Designing a minibinder against diflavin flavoprotein A 1

Our target is diflavin flavoprotein A 1 from Planctomycetia, or possibly one domain of it. The structures and outcomes we will discuss all come from computation, and none has been measured at the bench.

Here is the target: MSDPLPVLGRVPSGIFILTIGRGERATGMLASWVMQAGFEPPCVTVAVKRGRYVAEWLAAGEPFVLNVVGEKQHQFLKQFGKGFEPGEAAFEGVDVEAASNGVPALVGVVGRLECLPVSHVDSGDHLIFLATVTGGELSSAELPPMVHVRKSGANY

And here is our 90-residue starting binder: GEEERQALHEQSMEVIRAYKEEPSEELLEELRELLAEMFAQMGVEQLDEAEAKFEELKEVAEGDEEAEDVVDYAYDNYLLDVYQEDYGLN

Co-folded model of the target and the binder:
């Protein structure tokens, strides 16, 4: 009997900060299971673990931003890696600007995608959101994006 | 333990110094292996220690792009591993 988990672990992923919400409720979380899912309209999928409150906001159709993390940008891993409780200040110590959809976007990343959830499917322990990309900006074209390859598919 | 991590840390800094004096791919590979071994012994409870050691390594590597890249890569992977296991991405 073969074990698929080591193979799943070798599927490379990008590293993103998903930002969502406006004003004082705005927050961010580290995300790695993001994939382009179409050209017309441009769209992505984003997997979010069930039970995270961000999944509820996405299911309600709240616009969000995917901030593409670059190589060596460990400060964003440190800032967002632990996650935040609802209402907790997520952006202290990082520079942000408002994206066109009103959501905070991180300054200094490779680029950003402004997204609007369309639908989702349940994979079991995650919700997989399909979102249209309504805009975006490539901010640091020379900065290589961070890529993550795992040893095992049993965790992120 | 802590003593082994400190020894690996000191060895890594010496390899960086040697690389800056006489660059070679062999020294870069040695550096990658030492850093990987050192960081593999650190989990979430060592976040402050890992940051302090990273900052010292960056100081020694300062001015040498290749050495700095190896140090940055090792630390980024440590952070991804820690947040993968203890907090979960996504």
């Amino acid at each position: 009997m073969s074990d698929p988990l080591p193979v799943l672990g070798r599927v490379p992923s990008g590293i993103f900060i998903l930002t969502i919400g406006r004003g004082e409720r705005a927050t961010g979380m580290l995300a790695s299971w993001v994939m382009q899912a179409g050209f017309e309209p441009p769209c992505v999928t984003v997997a979010v673990k069930r039970g995270r409150y961000v999944a509820e906001w996405l299911a309600a159709g709240e616009p969000f931003v995917l901030n593409v993390v670059g190589e060596k940008q460990h400060q964003f891993l440190k800032q967002f890696g632990k996650g935040f409780e609802p209402g907790e200040a997520a952006f202290e110590g990082v520079d942000v600007e408002a994206a066109s959809n009103g959501v905070p976007a991180l300054v200094g990343v490779v680029g950003r995608l402004e997204c609007l959830p369309v639908s989702h499917v349940d994979s079991g322990d995650h919700l997989i959101f399909l979102a249209t990309v309504t805009g975006g900006e490539l901010s640091s074209a020379e900065l290589p994006p961070m890529v993550h390859v795992r040893k095992s598919g049993a965790n992120y | 333990g802590e003593e082994e991590r400190q020894a690996l840390h000191e060895q890594s800094m010496e390899v960086i110094r040697a690389y800056k004096e006489e660059p070679s791919e062999e020294l870069l590979e040695e550096l990658r292996e030492l850093l990987a071994e050192m960081f593999a012994q650190m989990g979430v409870e060592q976040l402050d220690e890992a940051e302090a050691k990273f900052e010292e390594l960056k100081e020694v590597a300062e001015g040498d792009e290749e050495a700095e890249d190896v140090v940055d890569y090792a630390y980024d992977n440590y952070l991804l591993d820690v947040y993968q296991e203890d907090y979960g991405l996504n």

On the target, the site spans a helix carrying His74, Leu77 and Lys78, strands carrying Ile15, Leu30, Lys49 and His148, and loops carrying Ser32, Arg52 and Tyr156. The binder meets it mainly with its fourth helix and the tail that follows, with a little contact from its third helix. Each round mutates the running best, initially the starting design, and is judged against it.

1. After Asn90Gln, the binder is predicted to bind as before. Asn90, at the tail's tip, hydrogen-bonds to the backbone of the target's Leu30, Ser32 and Lys49. Glutamine gives up the Leu30 bond but keeps the other two and adds bonds to the backbone of Trp33 and Ala47. The longer amide seems able to do much the same job.

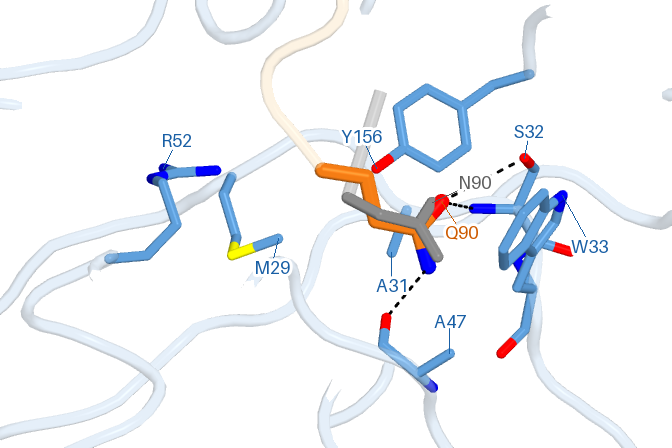
Asn90Gln near target Ser32, Trp33 and Ala47, with the old side chain gray, the new one orange and target residues blue. The close-ups each come from a single predicted structure, whose polar contacts are dashed; the text follows the consensus of the predictions, so the two can differ.

2. Gln84Glu is predicted to be binding-neutral. Gln84, late in the fourth helix, rests against the target's Asn155 and Tyr156. Glutamate stays on Tyr156, trading Asn155 for contact with Arg150 and a hydrogen bond to His148. The exchange apparently comes out even, and we keep the starting design.

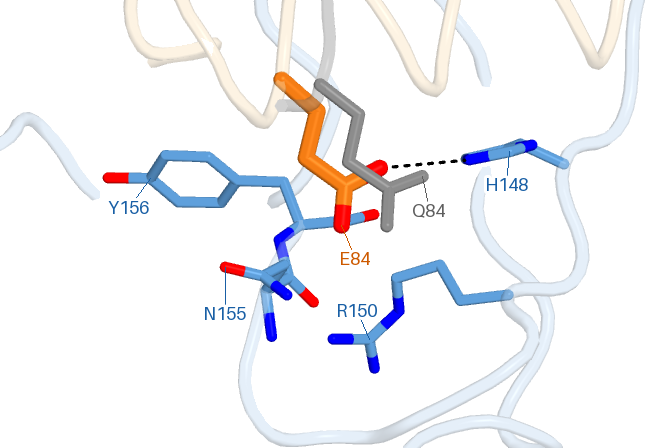
Gln84Glu with target His148, Arg150, Asn155 and Tyr156.

3. Carrying Phe54His/Asn90Phe, the binder is expected to be weaker than the running best. In the third helix, histidine touches the target's His74 just as phenylalanine did. Phe90, however, abandons the bonds to the target's Leu30, Ser32 and Lys49 and lies against Arg52, Lys82 and Gly83. The displaced tip is a plausible cause, though we cannot separate the two mutations.

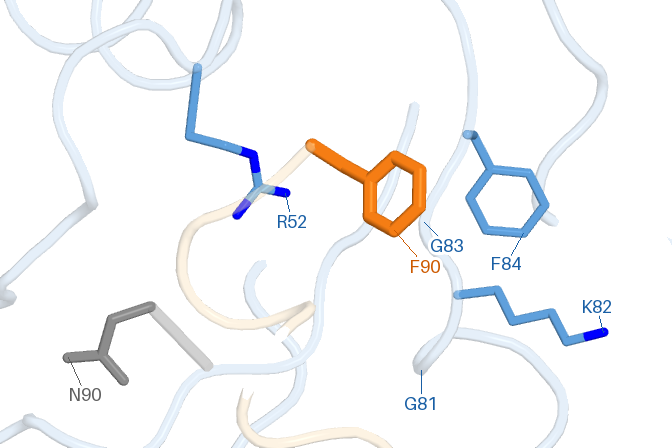
Asn90Phe near target Arg52, Lys82 and Gly83, with the old binder overlaid on the new pose.

4. After Gln84Asp/Leu89Ile, the binder is predicted to bind tighter. The shorter Asp84 only grazes the target's Tyr156. In the tail, Ile89 keeps leucine's hydrophobic contacts with the target's Leu30 and Tyr156, while its backbone hydrogen bond moves from Tyr156 to Arg52. The binder's Asp72 also gains a salt bridge to the target's Lys72, but that appeared in round 2 without benefit. Neither mutation can claim the credit alone, and both go forward.

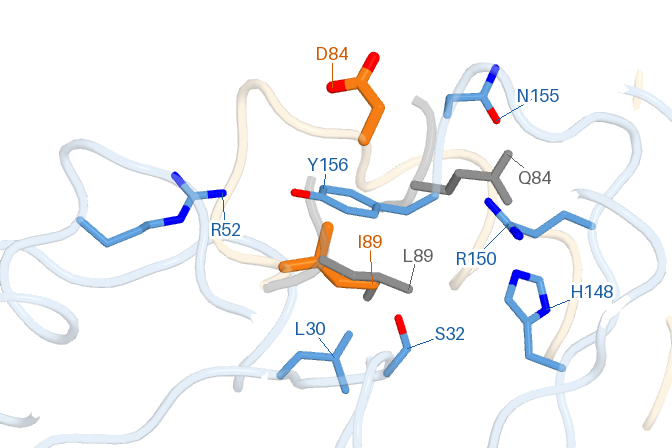
Gln84Asp/Leu89Ile with target Leu30, Arg52, Asn155 and Tyr156.

5. Gly88Lys is a predicted loss for binding. Gly88, in the tail, makes a backbone hydrogen bond to the target's Gly81. Lysine loses it and leans on the target's Lys82, while the binder's Glu85 lets go of Lys49 and Arg52. Glycine may permit a bend that lysine resists, and a positive charge seems ill suited to these basic neighbors.

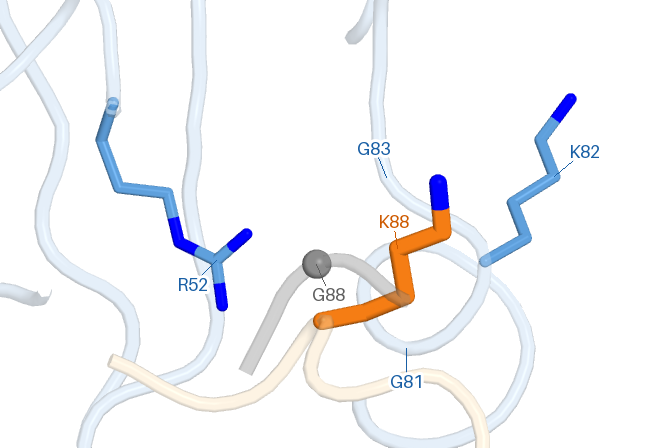
Gly88Lys with target Arg52, Gly81 and Lys82.

6. Carrying Leu80Gln, the binder is predicted to be far weaker than the running best. Leu80, on the fourth helix, nestles against the target's Ile15, Leu77 and His148. With glutamine, the model cannot place the binder reliably, so we have no new contacts to read. Presumably this largely greasy patch is a poor home for a polar amide.

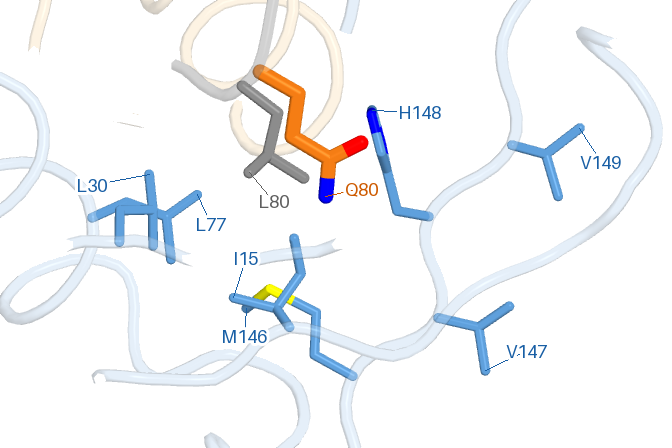
Leu80Gln with target Ile15, Leu77 and His148.

7. After Glu51Gln/Asp84Glu, the binder is expected to bind more loosely. In the third helix, Glu51's salt bridge to the target's Lys78 becomes a hydrogen bond from neutral glutamine. Glu84 reaches the target's Arg150 and Tyr156, and contacts along the tail shift. The lost charge pair could be responsible, but so could undoing part of round 4.

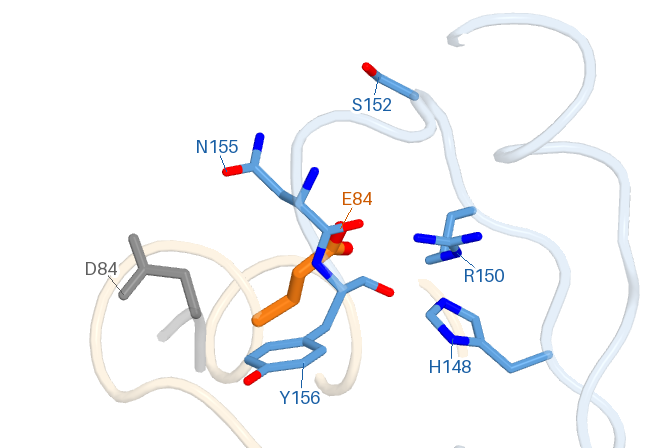
Asp84Glu with target Arg150 and Tyr156.

8. Tyr75Ile/Ile89Met is a loss for predicted binding. Ile75, on the fourth helix, still touches the target's His74, and Met89 still touches Leu30 and Tyr156. The one contact lost is between the binder's Phe54 and the target's His74. Packing may be poorer without the tyrosine ring or with flexible methionine, but the contacts explain little here.

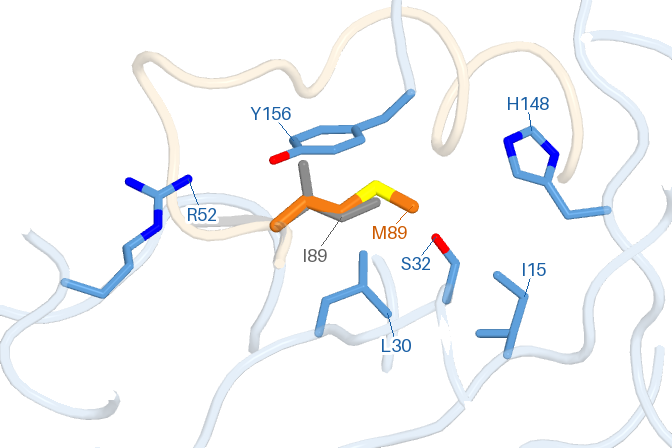
Ile89Met with target Leu30, Arg52 and Tyr156.

9. Carrying Asp76Gln, the binder is computed to be stronger than the running best. Asp76, on the fourth helix, hydrogen-bonds to the target's His74 and the backbone of Lys72. Glutamine gives up both, stays against Met146 and bonds to the backbone of Val147. A longer, neutral side chain that can donate hydrogen bonds may suit this stretch of backbone better. Gln76 joins the running best.

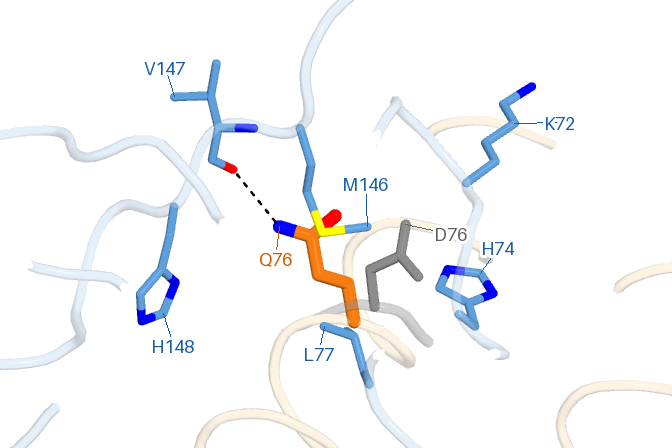
Asp76Gln with target Lys72, His74, Met146 and Val147.

10. After Glu33Gln/Gly88Lys, the binder is predicted to bind less tightly. Position 33, in the second helix, has no lasting contact with the target in either form. Lys88 again loses glycine's bond to the target's Gly81, this time settling against Arg52 and Gly83. Given round 5, we suspect the lysine.

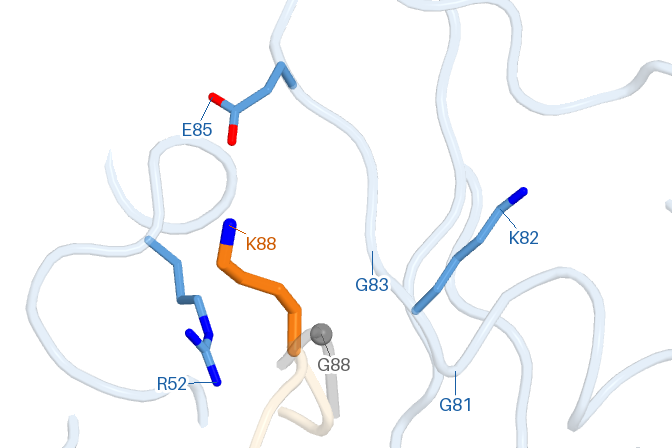
Gly88Lys with target Arg52, Gly81 and Gly83.

11. Gly88Lys on its own is a computed loss for binding. Lysine forms a salt bridge with the target's Glu85, but it also puts its positive charge beside Arg52, and the bond to Gly81 is gone. So this mutation suffices for a setback without Glu33Gln, and the new salt bridge apparently cannot compensate.

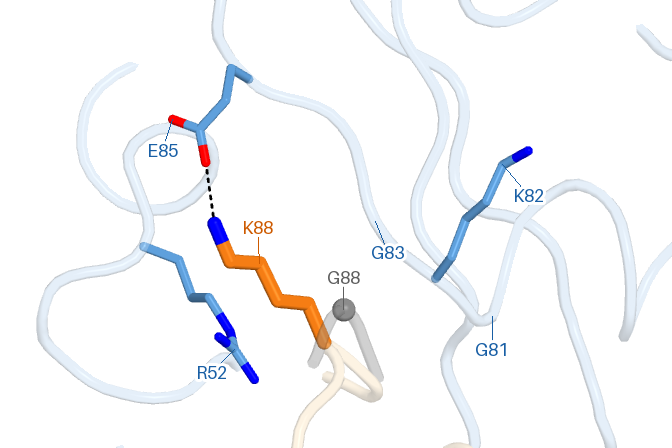
Gly88Lys with target Arg52, Gly81 and Glu85.

12. Carrying Asn90Ile, the binder is expected to be weaker than the running best. Isoleucine stays at the tip's original site, touching the target's Leu30, Ala31, Ser32, Trp33 and Tyr156. Yet asparagine's hydrogen bonds to Leu30, Ser32, Trp33, Lys49 and Arg52 all disappear. Since glutamine was tolerated, we infer that this spot prefers an amide to hydrophobic bulk.

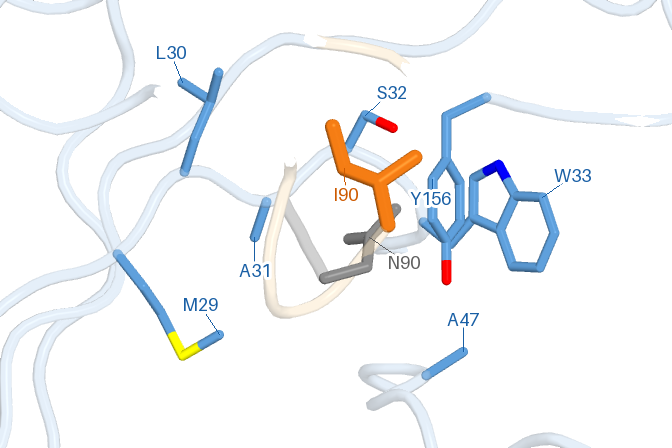
Asn90Ile with target Leu30, Ala31, Ser32, Trp33 and Tyr156.

13. After Tyr73His/Asn90Lys, the binder is predicted to bind far more loosely. Tyr73, on the fourth helix, only brushes the target's Val147 and Val149, and histidine makes no persistent contact. Lys90 leaves asparagine's whole hydrogen-bond network and touches only the target's Glu85. Losing that anchor looks the likelier cause, although neither mutation is tested alone.

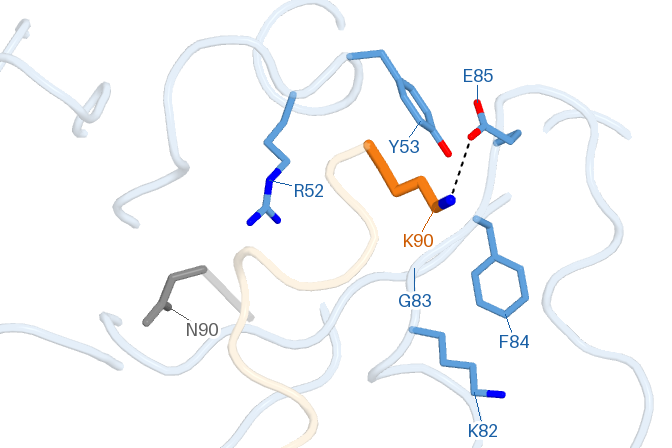
Asn90Lys near target Arg52 and Glu85, with the old binder overlaid on the new pose.

14. Tyr73His/Gly88Lys is an expected loss for binding. His73 now just skims the target's Glu71. Lys88 once more trades the bond to the target's Gly81 for contact with Arg52 and a salt bridge to Glu85. The result resembles Gly88Lys alone, which suggests that His73 was not the main reason for the steeper drop in round 13.

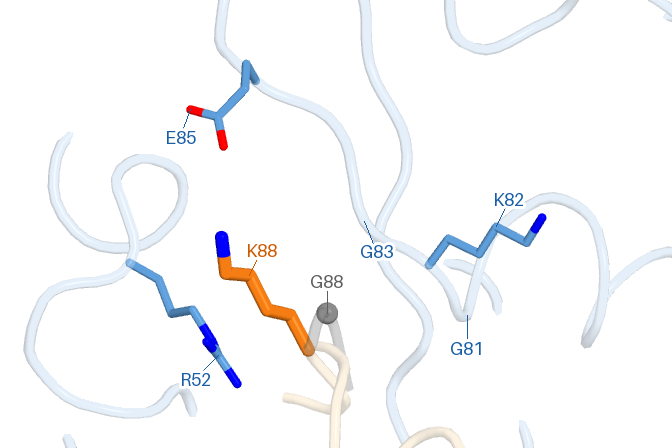
Gly88Lys with target Arg52, Gly81 and Glu85.

15. Carrying Glu51Leu/Asn90Val, the binder is predicted to be much weaker than the running best. Leu51 cannot form a salt bridge and scarcely reaches the target's Lys78. Val90 touches the target's Met29, Ala31 and Arg52, but of asparagine's hydrogen bonds it keeps only the backbone one to Leu30. Two polar attachments go at once, and both may contribute.

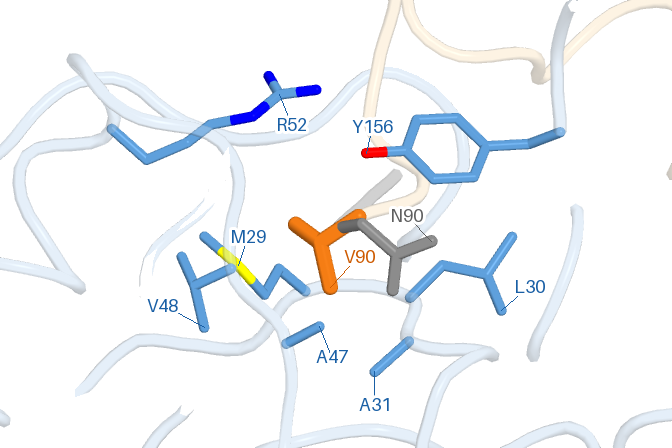
Asn90Val with target Met29, Leu30, Ala31 and Arg52.

16. After Asp86Asn/Tyr87Asp, the binder is expected to bind tighter. Position 86, at the end of the fourth helix, has no regular partner on the target before or after. In the tail, Tyr87 lay against the target's Lys82, whereas Asp87 forms salt bridges with Lys49 and Arg52 and retains the backbone bond to Arg52. Matching those positive charges is the natural explanation, though Asn86 may contribute. Both mutations are kept.

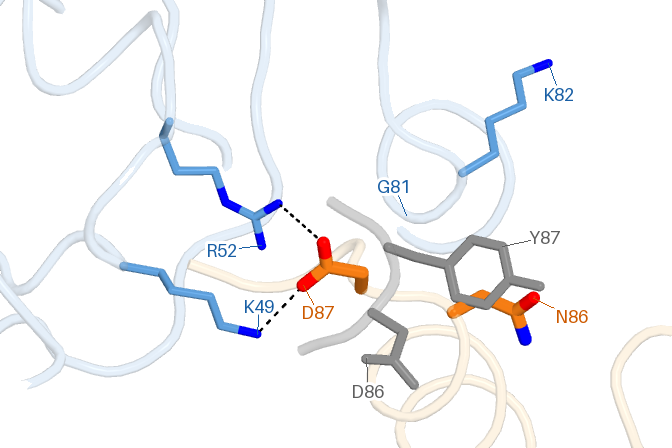
Asp86Asn/Tyr87Asp with target Lys49, Arg52 and Lys82.

That brings us to our best design, which carries Asp76Gln/Gln84Asp/Asp86Asn/Tyr87Asp/Leu89Ile. It is predicted to bind far better than the starting design, and its interface is modelled with confidence.

Its sequence is: GEEERQALHEQSMEVIRAYKEEPSEELLEELRELLAEMFAQMGVEQLDEAEAKFEELKEVAEGDEEAEDVVDYAYQNYLLDVYDENDGIN

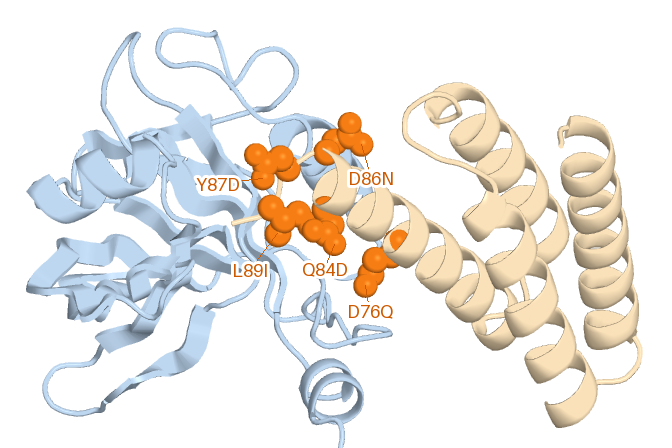
The whole final complex, with the target pale blue, the binder pale orange and the side chains that differ from the start as orange spheres.

So what does this target want? On the binder's fourth helix, the predictions favor hydrophobic Leu80 against the target's Ile15, Leu77 and His148, and glutamine at 76 reaching the backbone of Val147. The binder's Leu79 and Tyr83 also cover the target's Leu77 and Lys78, although neither is tested by mutation.

In the tail, they favor glycine at 88 and a hydrogen-bonding amide at 90, either asparagine or glutamine. They also favor acidic Asp87 facing the target's Lys49 and Arg52, and hydrophobic Ile89 against Leu30 and Tyr156, though these arrive paired with Asn86 and Asp84 respectively. The binder's Glu51 seems worth keeping opposite the target's Lys78, again on evidence from paired mutations only.

What the predictions discourage is polar glutamine at 80, lysine at 88, and a hydrophobic or positively charged side chain in place of the amide at 90.